Scientist: The target is a bacterial glyoxalase/fosfomycin resistance/dioxygenase domain-containing protein, and the binder is an antibody Fv, numbered sequentially along each chain.

Target: MKLHHTAICVDEIQSAVDWYKNLLAFDVEYQDETWALLSFENTRVALVLPSQHPPHLAFEHEGASTFGEMRTHRDGKESIYVRDPFGNAIELLKPTDERERG

Starting design: VH: EVQLVQSGAEVKKPGSSVKVSCKASGYTFTDYAMSWVRQAPGQGLEWMGEILPFYGLSYYAQKFQGRVTITADESTSTAYMELSSLRSEDTAVYYCARVGKLSVRLAYWGQGTLVTVSS VL: NFMLTQPHSVSESPGKTVTISCTRSSGSIRIHSVQWYQQRPGSAPTTVIYRGDKRPSGVPDRFSGSIDSSSNSASLTISGLKTEDEADYYCQSHDMILMSHVFGGGTKLTVL

A model of the two together, with the target as the first chain:
Amino acid sequence: MKLHHTAICVDEIQSAVDWYKNLLAFDVEYQDETWALLSFENTRVALVLPSQHPPHLAFEHEGASTFGEMRTHRDGKESIYVRDPFGNAIELLKPTDERERG
Amino acid sequence: EVQLVQSGAEVKKPGSSVKVSCKASGYTFTDYAMSWVRQAPGQGLEWMGEILPFYGLSYYAQKFQGRVTITADESTSTAYMELSSLRSEDTAVYYCARVGKLSVRLAYWGQGTLVTVSS
Amino acid sequence: NFMLTQPHSVSESPGKTVTISCTRSSGSIRIHSVQWYQQRPGSAPTTVIYRGDKRPSGVPDRFSGSIDSSSNSASLTISGLKTEDEADYYCQSHDMILMSHVFGGGTKLTVL
């Protein structure tokens, strides 16, 4: 099972990306005014706005659809969100095709 | 145009519950958090809680934990706030407010719903 | 988890300038977004400043916001005061740990 990304909330996307670039090494896989996806050797970190997303962990899960109705994001990805008994948000993603990992 | 239209004023007895609705229009309902804020007569603004409708995930101020339930119905683009075990100090105007696209500001506010709790 | 402290009231004459402070009790105000709301009697609040110093469309440029890191405070400044500026003013920030909104206690502005 693969940890796809971790998500943390920030106040402003570009300022956060700039701050992390001075501290860490990564590629910006995606960025717009509402979120960014930072790529590291072993995982991804999503920077999100609290107005739209909670902090969360995202896993590729073969059985994601068994937990309820999958929701389609604006980028076409399908996932479902659950909460652990302590209230943390967990995203279950449909696994990507191995050929797309390139 | 973003619009938030709330249900009408209510008069309630102590110990009962109230459920206030907030119908949203002019935007994609599931893209943004919706907060609930109340204001007792002559008092300041008090945040009660918030829902992220896409996730079905709600956060509550500790003061209201266990008494407030915030829900959303995507099919009608409507958020709800239910407050139970009402007391006279719960007399207030209750607002829904949508967060801004690029900031945590409460950018759009409903008209407010007066809830009066009296014997 | 933090508090925002505002003066209870301020007053000033038409045409003058007033400043309303908002002091954050813990954590740096510089790295956290601060919003200011105006509320006239009987109305819902409206945003006059967001992200410390930005004005929404339609807010007059006589409203300005600033941050002072040394006192850990934000300020709302209203120049060229008009009688219609008489209202209650609230600062607000978001608590990223609790995923909650925190309001200051509010400041009543009187225009004499």

How does it sit?

Colleague: VH CDR-H3 and VL CDR-L3 meet the target loop from P50 to P55. In CDR-H2, VH F54, Y55 and L57 cover target H53, P54, R71, H73, Y81 and R83, while VL reaches target C9 to E12. Structures and binding effects alike are computed here, not measured.

Scientist: What happens with VH D31G and Y55K?

Colleague: They are predicted to impair binding. VH Y55 hydrogen-bonds to target H53 and rests against P54 and Y81, so losing its ring may matter more than losing the peripheral VH D31. The variant cannot be placed reliably, however.

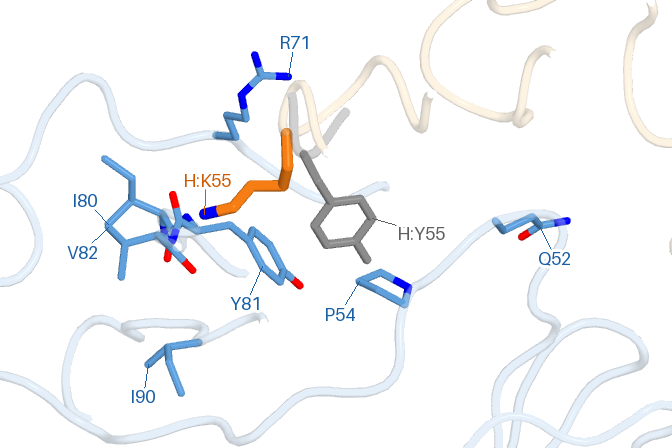
VH Y55K overlaid on the earlier pose near target P54 and Y81, with the old side chain gray, the new orange and the target blue. Only one of the repeated predictions is pictured each time, with dashes for its possible hydrogen bonds; the description keeps to bonds found in a majority of the models.

Scientist: And VH P53L with VL S33W?

Colleague: The modelled interface deteriorates. VH P53 only grazes target R71, but VL S33 makes a backbone hydrogen bond with target D11. Tryptophan might crowd that spot, though the new pose is uncertain.

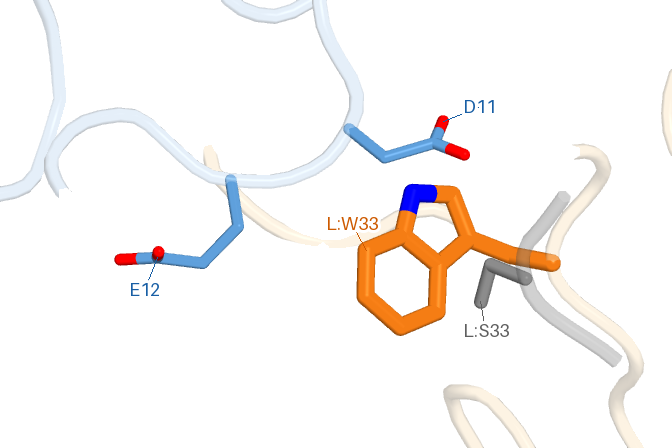
VL S33W overlaid on the earlier pose beside target D11 and E12.

Scientist: What about VH A33S and K101T?

Colleague: Predicted binding suffers. The original residues make backbone hydrogen bonds with target S51 and Q52 respectively. Without a dependable pose, their fate is unclear.

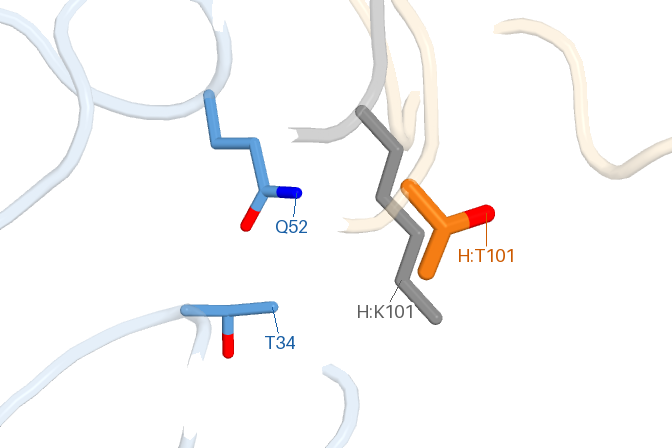
VH K101T beside target T34 and Q52.

Scientist: VH L52I and L102N?

Colleague: The modelled interface deteriorates, with no trustworthy placement. VH L52 lies against target Q52 and P54, and VH L102 against target E33. Altered branching or added polarity could disturb that fit.

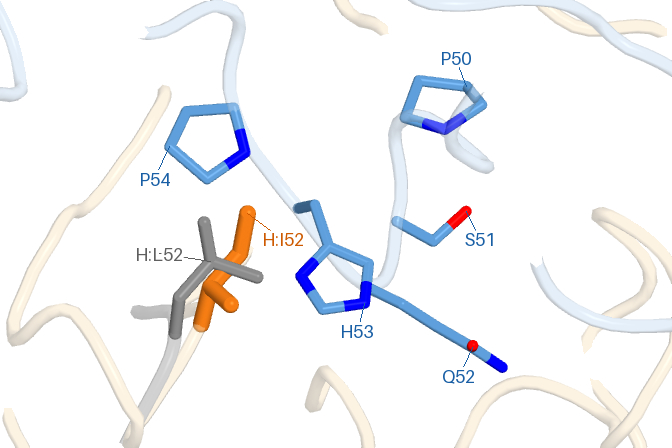
VH L52I near target P50 through P54.

Scientist: How about VH G100S with VL H32M?

Colleague: This is predicted to improve binding greatly, and becomes the incumbent. Methionine in CDR-L1 settles against target D11, which histidine hardly reaches, while VH 100 loses its backbone hydrogen bond to target S51. Elsewhere, VH D31 gains one to target Q52. Closer packing and a resettled loop may both contribute.

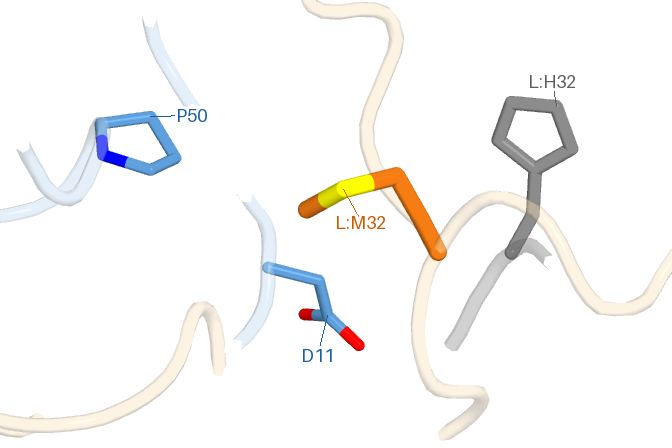
VL H32M beside target D11 and P50.

Scientist: What if VH S100G restores glycine, alongside VH V104L?

Colleague: The modelled interface deteriorates. The backbone bond to target S51 returns, and leucine covers target P50 and S51, but VH K101 leaves target T34. The extra bulk may displace other parts of CDR-H3.

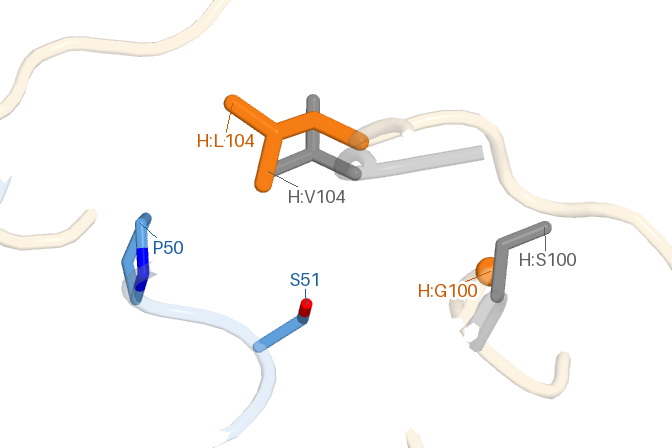
VH V104L and S100G beside target P50 and S51.

Scientist: And VH V104L with VL M96K?

Colleague: That pair is predicted to impair binding. Lysine gains a salt bridge to target D11 but gives up V10. Leucine again meets target P50 as VH K101 loses target T34, casting suspicion on the shared mutation.

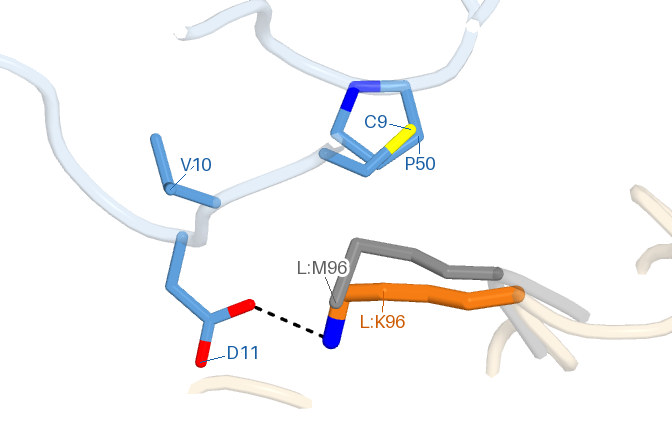
VL M96K among target C9, V10, D11 and P50.

Scientist: What do VL M32R and M96Y do?

Colleague: The modelled interface deteriorates. Arginine keeps contact with target D11 and tyrosine hydrogen-bonds to it, but VL S33 loses its backbone bond and VL R51 its salt bridge there. The newcomers may disrupt that aspartate's existing partnerships.

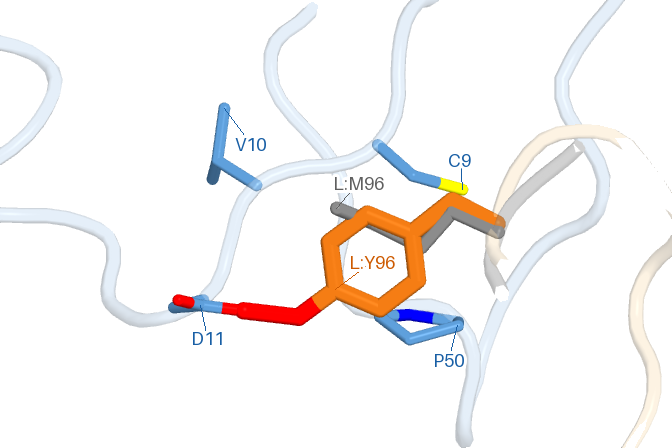
VL M96Y among target C9, V10, D11 and P50.

Scientist: And VL H94F with M96K?

Colleague: The modelled interface improves, giving a new incumbent. Phenylalanine retains the contact with target P50, and its nonpolar ring plausibly suits proline better. Lysine keeps target C9 but drops V10 and P50. Since it also appears in a losing variant, phenylalanine is the likelier contributor, though never isolated.

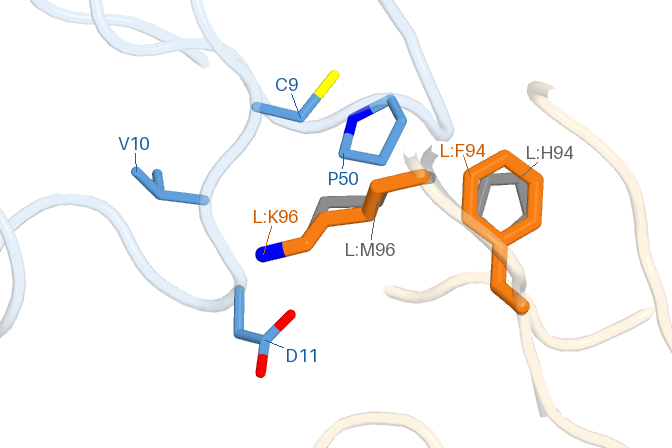
VL M96K and H94F near target C9 and P50.

Scientist: What about VH F54N and S103T?

Colleague: They are predicted to impair binding severely. VH F54 lies against target R71 and H73, with a backbone hydrogen bond to R71; asparagine scarcely reaches the arginine. VH 103 stays marginal either way, which points to the missing aromatic surface.

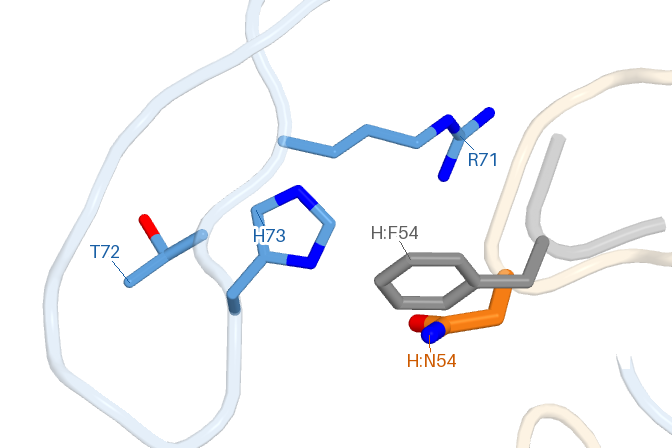
VH F54N beside target R71, T72 and H73.

Scientist: VH P53I and S58D?

Colleague: These are predicted to improve binding, and both carry forward. Aspartate keeps the backbone hydrogen bond to target R83 and adds a salt bridge. Isoleucine, like proline, only skims target R71, so charge pairing is the more evident explanation.

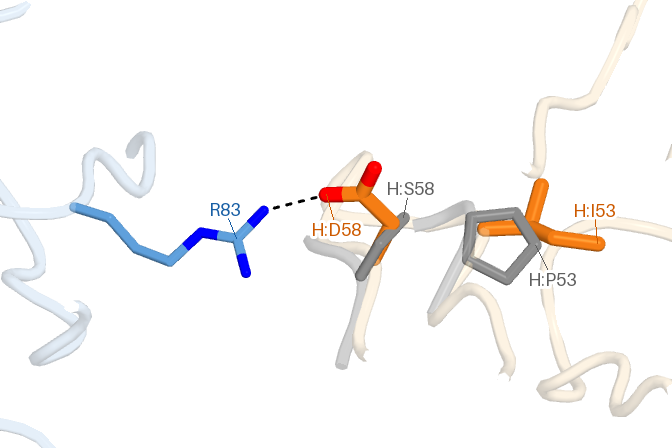
VH S58D and P53I with target R83.

Scientist: How does VH V99N with VL K96Y fare?

Colleague: The modelled interface deteriorates. Asparagine largely loses valine's contact with target S51. Tyrosine spreads over target C9 to D11 and P50 but lacks lysine's hydrogen bond to the C9 backbone. Wider coverage apparently does not compensate.

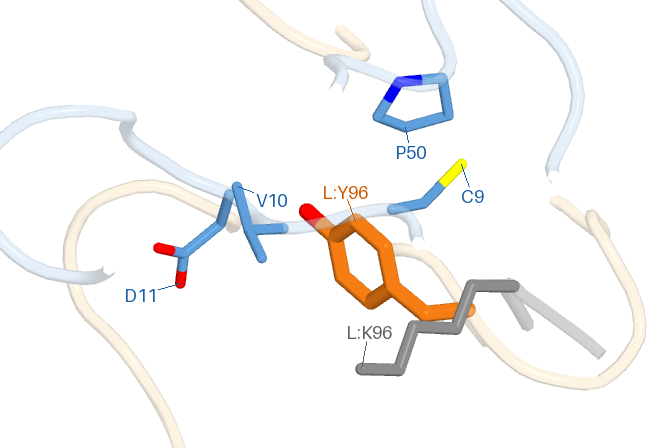
VL K96Y among target C9, V10, D11 and P50.

Scientist: And VH K101P with L102K?

Colleague: The modelled interface deteriorates sharply. VH K101 lies along target T34 and Q52 and makes a backbone hydrogen bond with S51. Proline, rigid and lacking an amide hydrogen, keeps only faint contacts. That probably outweighs the new salt bridge from VH K102 to target E33.

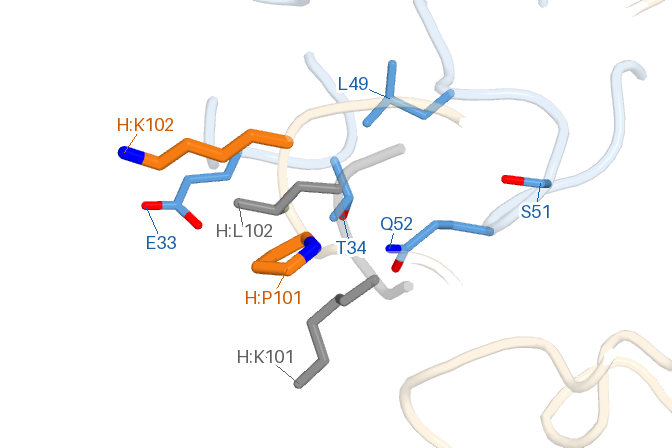
VH K101P and L102K near target E33, T34, S51 and Q52.

Scientist: What of VH Y59S with VL M32G?

Colleague: They are predicted to impair binding. Glycine trades methionine's packing against target D11 and P50 for a backbone bond to D11. VH 59 remains peripheral, but neighbouring VH D58 loses its salt bridge to target R83. Either loss could matter.

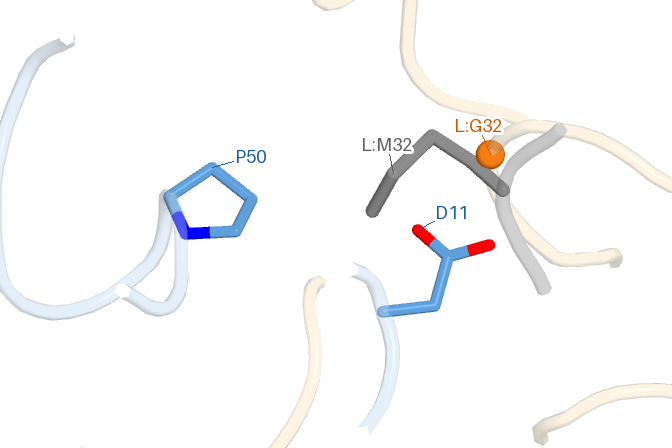
VL M32G beside target D11 and P50.

Scientist: VH Y32L with VL R51K?

Colleague: Predicted binding weakens, although leucine sits closer to target Q52. In CDR-L2, VL R51 bonds to both the backbone and carboxylate of target D11 and leans on E12. Lysine merely brushes E12, suggesting that charge alone cannot replace arginine's reach and geometry.

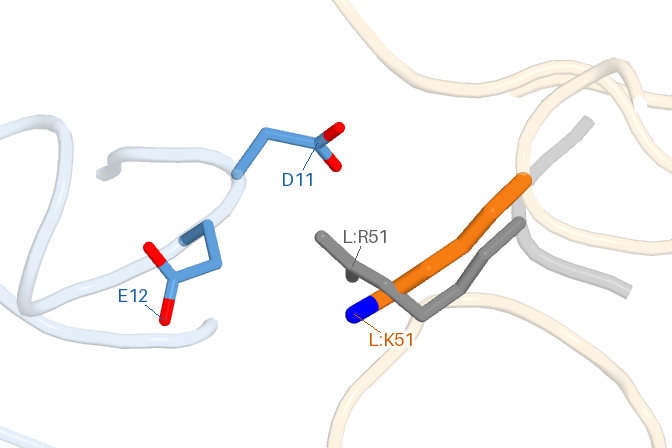
VL R51K beside target D11 and E12.

Scientist: And VH L57Y with VL M99W?

Colleague: The modelled interface deteriorates. Tyrosine hydrogen-bonds to target R83 and exchanges Y81 for A89, while tryptophan adds target C9 to the prolines methionine covers. VH D31 loses its bond to target Q52, but the contacts offer no clear explanation.

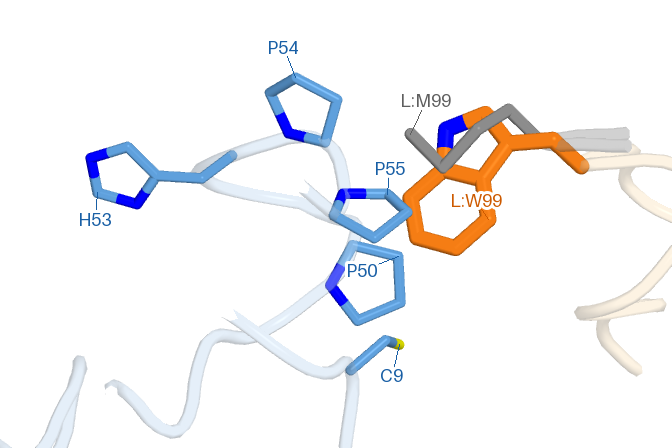
VL M99W near target C9, P50, P54 and P55.

Scientist: What about VH Y59L and S100N?

Colleague: They are predicted to impair binding. Both positions have little target contact before or after, yet VH D58 loses its salt bridge to target R83 and VH D31 its bond to target Q52. The effect may be indirect.

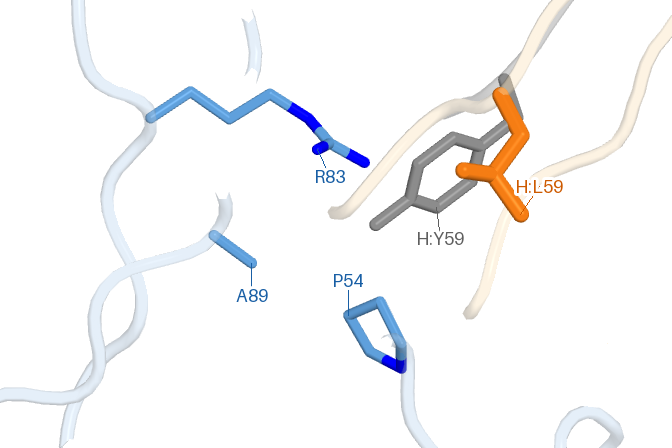
VH Y59L near target P54, R83 and A89.

Scientist: Which design is best overall?

Colleague: The incumbent carrying VH P53I, S58D and G100S with VL H32M, H94F and M96K. Its interface is confidently modelled, and its predicted binding is far better than at the start.

Final design: VH: EVQLVQSGAEVKKPGSSVKVSCKASGYTFTDYAMSWVRQAPGQGLEWMGEILIFYGLDYYAQKFQGRVTITADESTSTAYMELSSLRSEDTAVYYCARVSKLSVRLAYWGQGTLVTVSS VL: NFMLTQPHSVSESPGKTVTISCTRSSGSIRIMSVQWYQQRPGSAPTTVIYRGDKRPSGVPDRFSGSIDSSSNSASLTISGLKTEDEADYYCQSFDKILMSHVFGGGTKLTVL

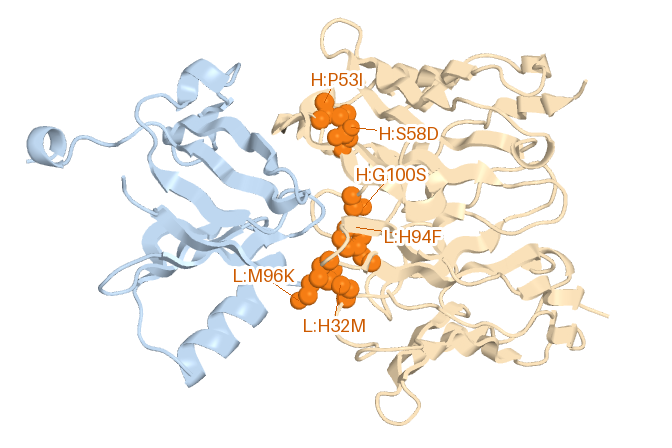
The final complex, with the target pale blue, the binder pale orange and side chains that differ from the start as orange spheres.

Scientist: So what does this target want from a binder?

Colleague: Mutations come in pairs here, so individual preferences are inferences. In VH, the predictions favor aromatics at 54 and 55 against target R71, H53, H73 and Y81, and an acid at 58 facing target R83. Around target S51 and Q52, they favor valine at VH 99, serine at 100 and lysine at 101.

In VL, they favor methionine at 32, a small serine at 33 and arginine at 51 around target D11. Nonpolar VL F94 and M99 suit the target's proline-rich loop, with VL K96 reaching the target C9 backbone.

They disfavor variants that strip the CDR-H2 aromatics, put proline at VH 101, enlarge VH 104 or place tyrosine at VL 96, even when those variants gain new contacts.